Side-chain substitutions in a minibinder against a CMP/dCMP-type deaminase domain

The surface covered by this binder, on a CMP/dCMP-type deaminase domain-containing protein, took in an exposed strand, the acidic helix preceding it, the N-terminal helix and nearby loops. All structures and binding effects described here were computed, not measured.

Target sequence: MNPREMLATAVAEARAGLAEGGVPIGAALFTRDGKLLGRGHNRRVQWDDPAIHAETDAFRAAGRQRDYRDTVMVTTLSPCWYCSGLVRQFNIGAVIIGEASNFHGGHDWLAELGVEVAVLDDPDCTAMLGSFIEANPALWHEDIGVAD

Starting design, 66 residues: RVQMYVSEKYLKVLLRYLAKHPGITYRVYELPSYKTRPSFRVVLEMDDKLERELFNWMLKNANKYR

Predicted starting complex, target first:
Amino acid sequence: MNPREMLATAVAEARAGLAEGGVPIGAALFTRDGKLLGRGHNRRVQWDDPAIHAETDAFRAAGRQRDYRDTVMVTTLSPCWYCSGLVRQFNIGAVIIGEASNFHGGHDWLAELGVEVAVLDDPDCTAMLGSFIEANPALWHEDIGVAD
Amino acid sequence: RVQMYVSEKYLKVLLRYLAKHPGITYRVYELPSYKTRPSFRVVLEMDDKLERELFNWMLKNANKYR
Repeated sequence: MNPREMLATAVAEARAGLAEGGVPIGAALFTRDGKLLGRGHNRRVQWDDPAIHAETDAFRAAGRQRDYRDTVMVTTLSPCWYCSGLVRQFNIGAVIIGEASNFHGGHDWLAELGVEVAVLDDPDCTAMLGSFIEANPALWHEDIGVAD
Repeated sequence: RVQMYVSEKYLKVLLRYLAKHPGITYRVYELPSYKTRPSFRVVLEMDDKLERELFNWMLKNANKYR
């Protein structure tokens, strides 16, 4: 399974989150050979829980793994500092990012530490979150910790 | 187009790969560093077949160059 196919899983999660009325950010954790371990999406609205980012949701859905070094975190948006810390803490070996235009998180730092990082510049990811931000600026600012 | 963010060690390996695939055009930018080790943003353009080959290569060769 190639990175664009892995991203499609995360996009499907983002669309599911949007359909539920939430922030449309999705993620999935795969093995390097393409086995899906877990998938999830941002649930701050759905569960009234700002700690549930797409990456943390996917990581939890994957269940306990003995070793994450041969895993790939795929996300529709550049991971924030919190989720970049998750990648670092568990030595997730690669991060595939749909877009970093709406938000540029910690992926520069991850690359410096030797994590493989690819940004696919996917226009569907960019448009989906961009439209949400336009319609819901206060909610978006809340999600990224910015005061109005 | 796609972007890769890589360490100095991985960049050397990536450049050898790119030298064998002239249908991939690229530019390399050095990133500011939190530590003394440099890292790089590589901006690449290629057709869909070459992109699939590059990313399959990337995933198979991960961890060798951390």

At the start, the binder's first strand paired with target V117 and V119, a loop lay against target W109 and E112, and its second helix met target N2, P3 and R4. Each round altered the template, meaning the best design so far.

1. S39Y, in the binder's loop, was predicted to bind worse than the template. Serine had rested against target E112, whereas tyrosine could not be placed reliably. The ring may have been too bulky, though no dependable contacts supported that reading. S39 stayed.

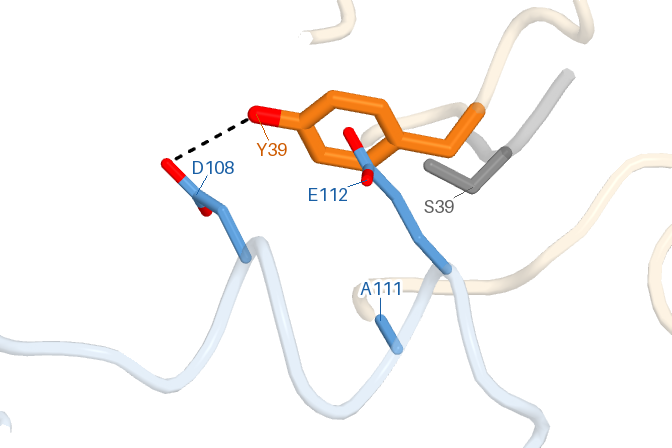
S39Y beside target D108, A111 and E112, with the old side chain gray, the new one orange and target residues blue. Dashes in these pictures mark polar contacts in a single prediction; the discussion ignores those that don't recur across predictions.

2. With K35I and N61Y, the modelled interaction was essentially unaffected. In the loop, I35 kept the backbone hydrogen bond to target E112 and added packing against W109, E112 and L113. In the second helix, N61 had only grazed target E116, and Y61 found no lasting partner. The extra contacts brought no net benefit, and neither substitution was kept.

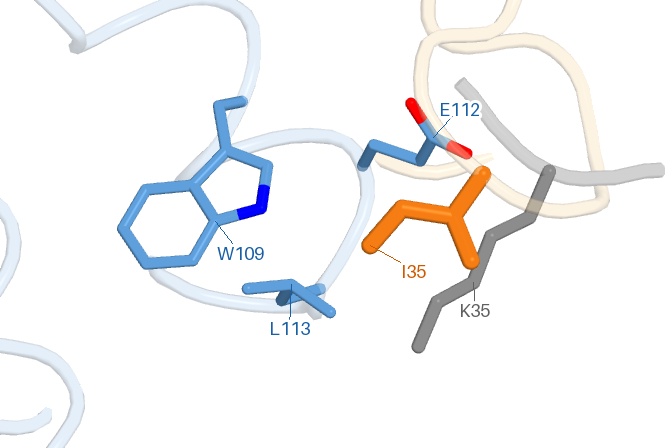
K35I beside target W109, E112 and L113.

3. Q3E, set against the template, was about equivalent in predicted binding. This first-strand residue lost its hydrogen bond to target D121 but still paired with the backbone of V119, suggesting that the side-chain bond mattered little. The template kept Q3.

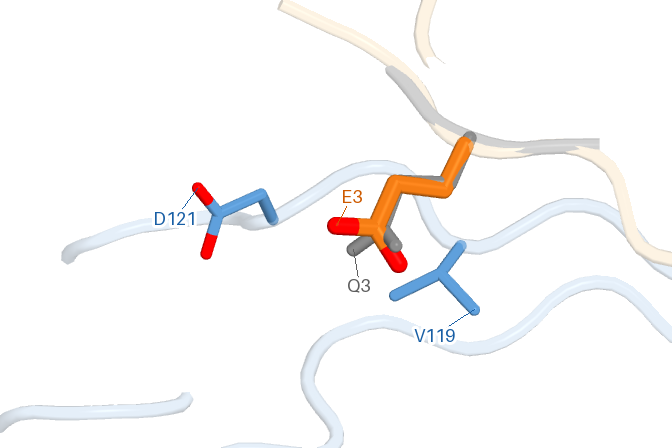
Q3E beside target V119 and D121.

4. Computed affinity after Y10F improved. Both rings lay against target E116 from the binder's first helix, so the hydroxyl was unnecessary for packing and may have carried a cost for partial burial. Elsewhere, binder S39 gained contact with target A111, and binder N56 with target N2. Y10F entered the template.

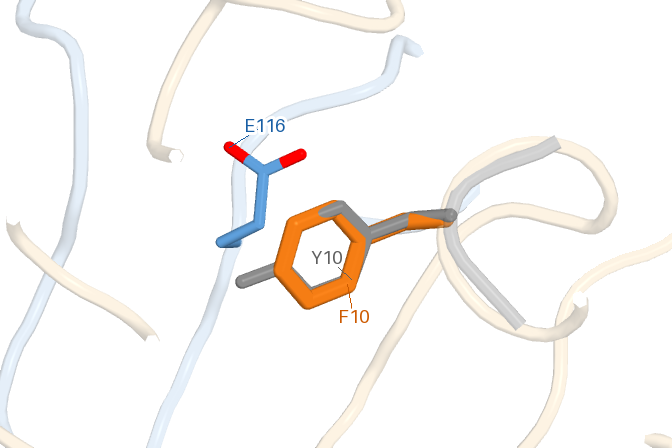
Y10F beside target E116.

5. Given F55L, predicted binding rose sharply. Phenylalanine in the second helix had touched target P3, A118 and L120, while leucine kept only P3 and L120. No added contact explained the gain; the smaller, branched side chain possibly fitted this nonpolar patch with less strain. F55L was carried forward.

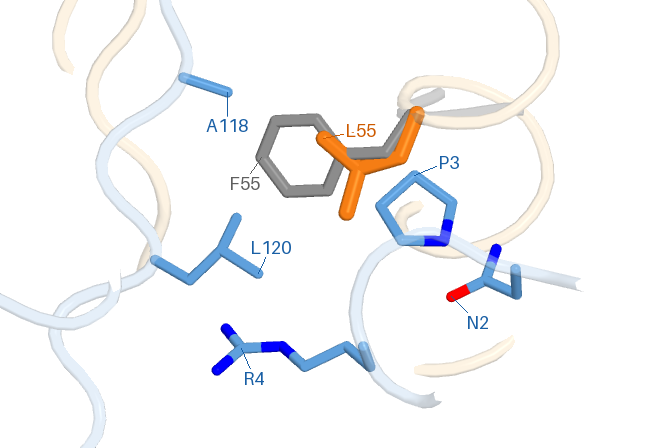
F55L among target N2, P3, R4, A118 and L120.

6. According to the prediction, the variant with Q3W and L59M bound far worse than the template. W3 preserved the strand pairing and leaned on target V119, but lost the bond to D121. In the second helix, M59 kept target P3 and added packing against R32, giving up leucine's contacts with M6 and V72. That lost hydrophobic contact was a plausible cause, but the substitutions were not separated. Both were dropped.

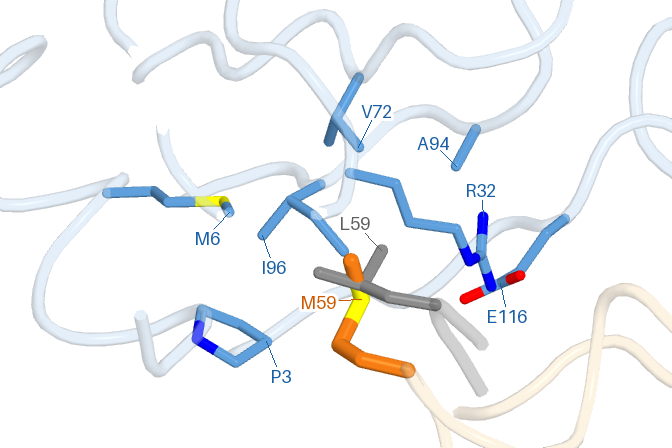
L59M among target P3, M6, R32, V72, A94, I96 and E116.

7. Under E51D, the computed interaction was strongly disfavoured. Either acid formed a salt bridge from the second helix to target R4, but aspartate is one carbon shorter. Holding the bridge may therefore have shifted the binder, whose loop lost contacts with target D108, W109 and A111. E51 was retained.

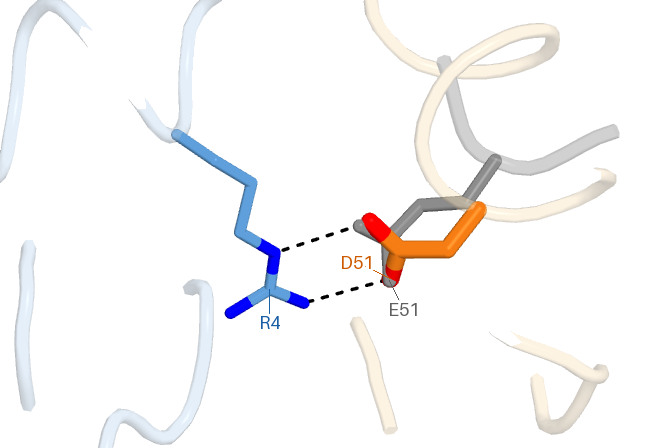
E51D beside target R4.

8. K60S, compared with the template, was predicted to be weaker. K60, in the second helix, had hydrogen-bonded through its backbone to target R32. Serine held no stable contact, and binder N63 also let go of target R69 and G93. Since the bond at position 60 came from the backbone, the contacts left the side chain's role unclear. K60 stayed.

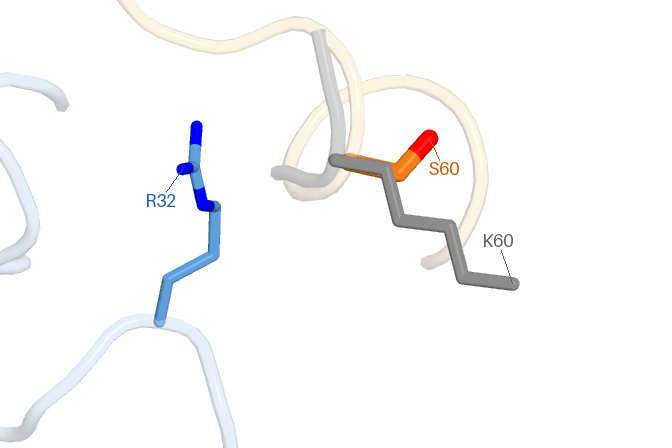
K60S beside target R32.

9. Expected affinity after L31Y and R37Y, both in the loop, was greatly reduced. Y31 kept leucine's contact with target D108, bonded to its backbone and reached E112, while position 37 remained marginal. However, binder Y34 and K35 lost their backbone hydrogen bonds to target E112, suggesting that one or both rings had unseated the loop. Neither was kept.

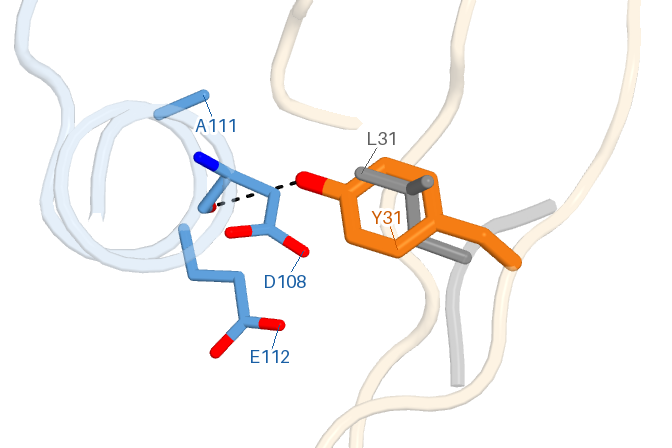
L31Y beside target D108, A111 and E112.

10. With V2S, modelled binding dropped. Valine in the first strand had packed against target L120, whereas serine only brushed it and its neighbours. A small polar side chain probably covered that leucine poorly, and V2 remained.

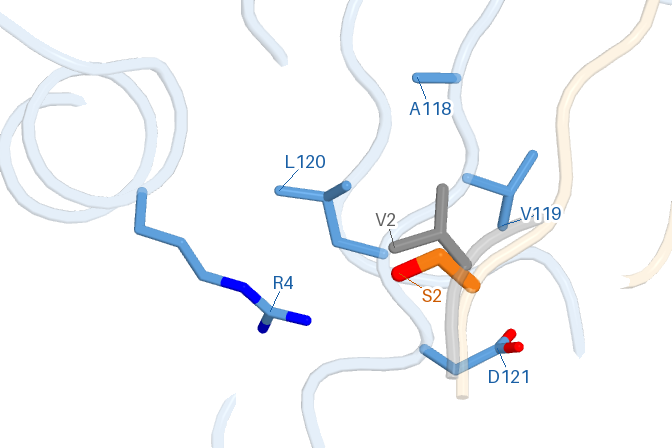
V2S among target R4, A118, V119, L120 and D121.

11. The Y5F variant was predicted to bind much like the template. This first-strand ring still lay against target H107, V117 and V119, and its backbone still paired with V117, although contact with D108 lapsed. The hydroxyl appeared dispensable, but the template kept Y5.

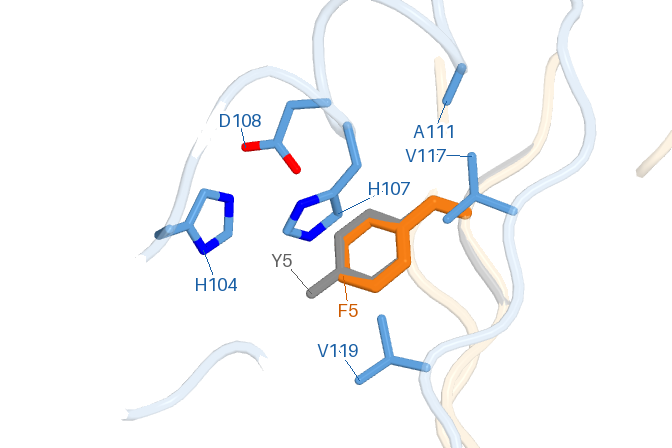
Y5F among target H104, H107, D108, A111, V117 and V119.

12. Under F10Y and S39D, the predicted interaction was heavily disfavoured. Packing faded to glancing contact, both between position 10 and target E116 and between position 39 and target A111 and E112. F10Y reversed the gain of round 4, and D39 brought a negative charge up to an acidic helix, so both could have contributed. The pair was discarded.

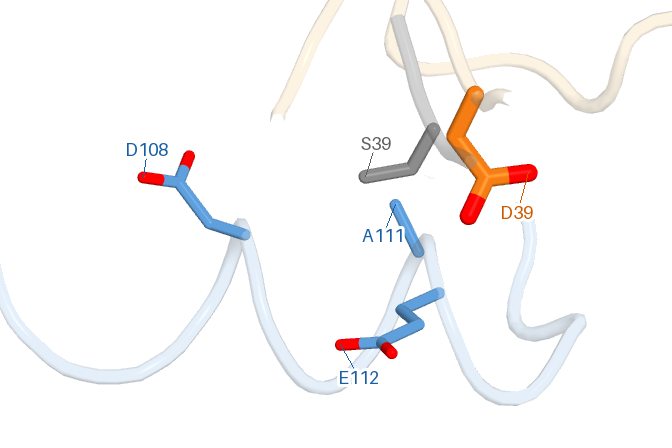
S39D beside target D108, A111 and E112.

13. F10W, against the template, was computed to be weaker. Tryptophan kept the packing on target E116 and added a hydrogen bond to it, but the binder lost contacts elsewhere with target R32, G93 and A111. The larger ring may have displaced more than its new bond repaid. F10 stayed.

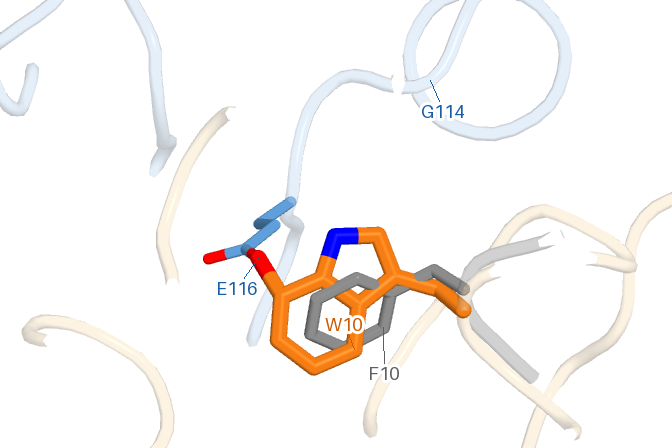
F10W beside target G114 and E116.

14. Predicted affinity after K35F and S39P improved. F35 retained lysine's backbone bond to target E112 and spread over W109, E112 and L113. P39 touched target A111 and E112 as serine had, and binder S7 and T36 gained backbone bonds to those two residues, respectively. The ring may have covered nonpolar surface while proline stiffened the loop. Neither could take sole credit, particularly as I35 had reached the same residues without a net gain in round 2. Both joined the template.

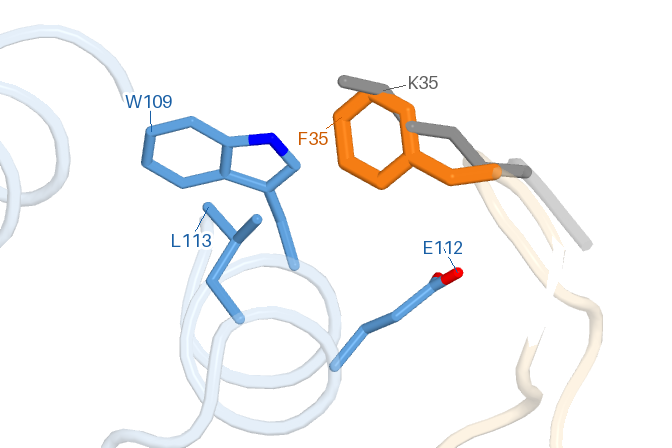
K35F beside target W109, E112 and L113.

15. Given K60E, computed binding stayed roughly level. The backbone bond to target R32 gave way to a faint contact, so losing that bond was unlikely to explain round 8 by itself. Lysine and glutamate both suit a helix better than serine, which may have mattered more than charge. The template kept K60.

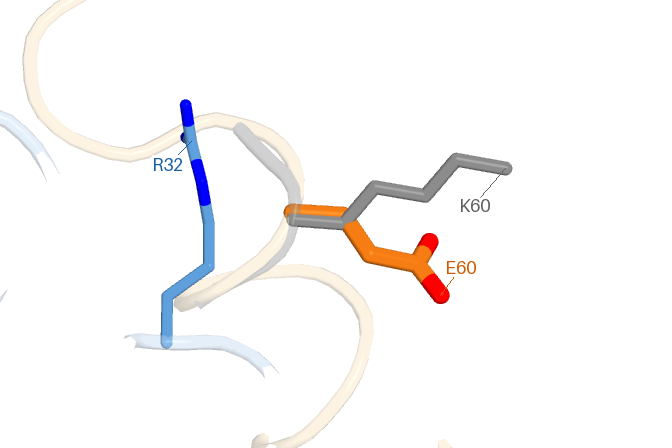
K60E beside target R32.

16. In the prediction, the variant with T36G and M58F bound better than the template. G36 lost the loop threonine's backbone bond to target E112. In the second helix, F58 kept methionine's contacts with target E116 and A118 and extended to A94, I96 and V117. Fuller coverage of this largely nonpolar patch was a likely contributor, although an effect of glycine on loop shape could not be excluded. Both were carried forward.

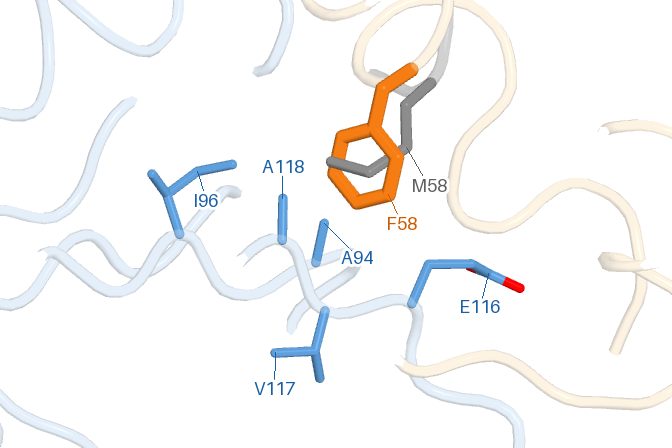
M58F among target A94, I96, E116, V117 and A118.

17. With Y5L and L59Q, the modelled interaction was strongly disfavoured. L5 maintained the strand pairing and touched target V117, but lost the ring's contacts with H104 and V119. Q59 lost target V72 and set a polar amide against P3 and M6. Reduced coverage and partial burial of that amide were both possible causes. Neither substitution was kept.

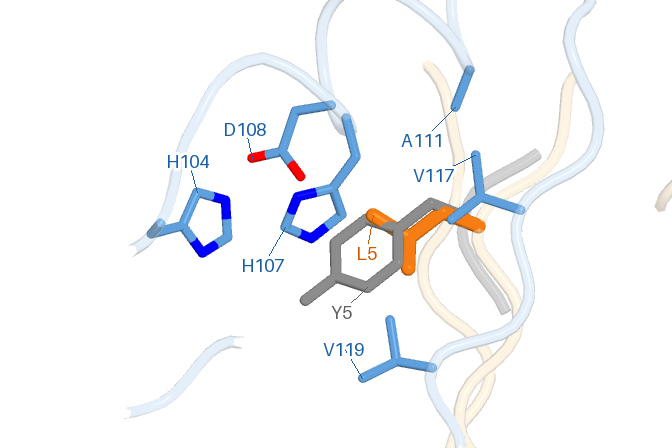
Y5L among target H104, H107, D108, A111, V117 and V119.

The best design overall came from round 16 and carried Y10F, K35F, T36G, S39P, F55L and M58F. It was predicted to bind far better than the start, with a confidently modelled interface.

Final sequence: RVQMYVSEKFLKVLLRYLAKHPGITYRVYELPSYFGRPPFRVVLEMDDKLERELLNWFLKNANKYR

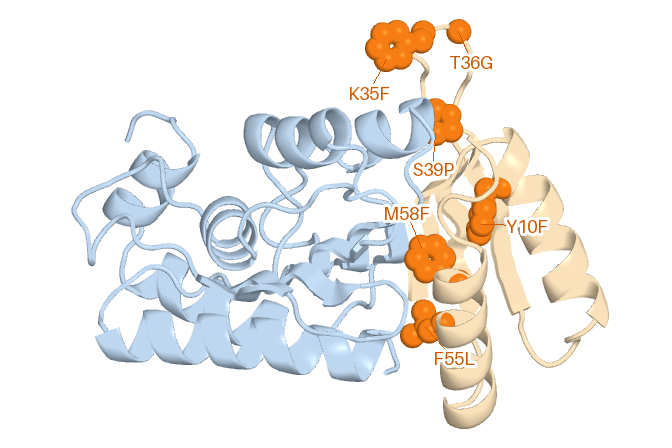
The final complex, with the target pale blue, the binder pale orange and side chains that differ from the start as orange spheres.

The predictions favoured backbone pairing from binder positions 3 and 5 to target V119 and V117, with nonpolar side chains of the appropriate size around it. Single substitutions supported valine at 2, phenylalanine at 10 against target E116, leucine at 55 against target P3 and L120, and the reach of glutamate at 51 toward target R4. Either tyrosine or phenylalanine served at 5. Paired substitutions pointed, less certainly, to phenylalanine at 58 with glycine at 36, to leucine at 59, and to phenylalanine at 35 with proline at 39, in a loop whose backbone held target E112.

The predictions went against tyrosine or tryptophan at binder position 10, tyrosine at 39, aspartate at 51, phenylalanine at 55 and serine at 2 or 60. Pairs that replaced L59, put aspartate at 39 or added tyrosines at 31 and 37 also fared badly. Overall, they favoured side chains that appeared to fit without disturbing the rest of the interface, and an added hydrogen bond alone was a poor guide.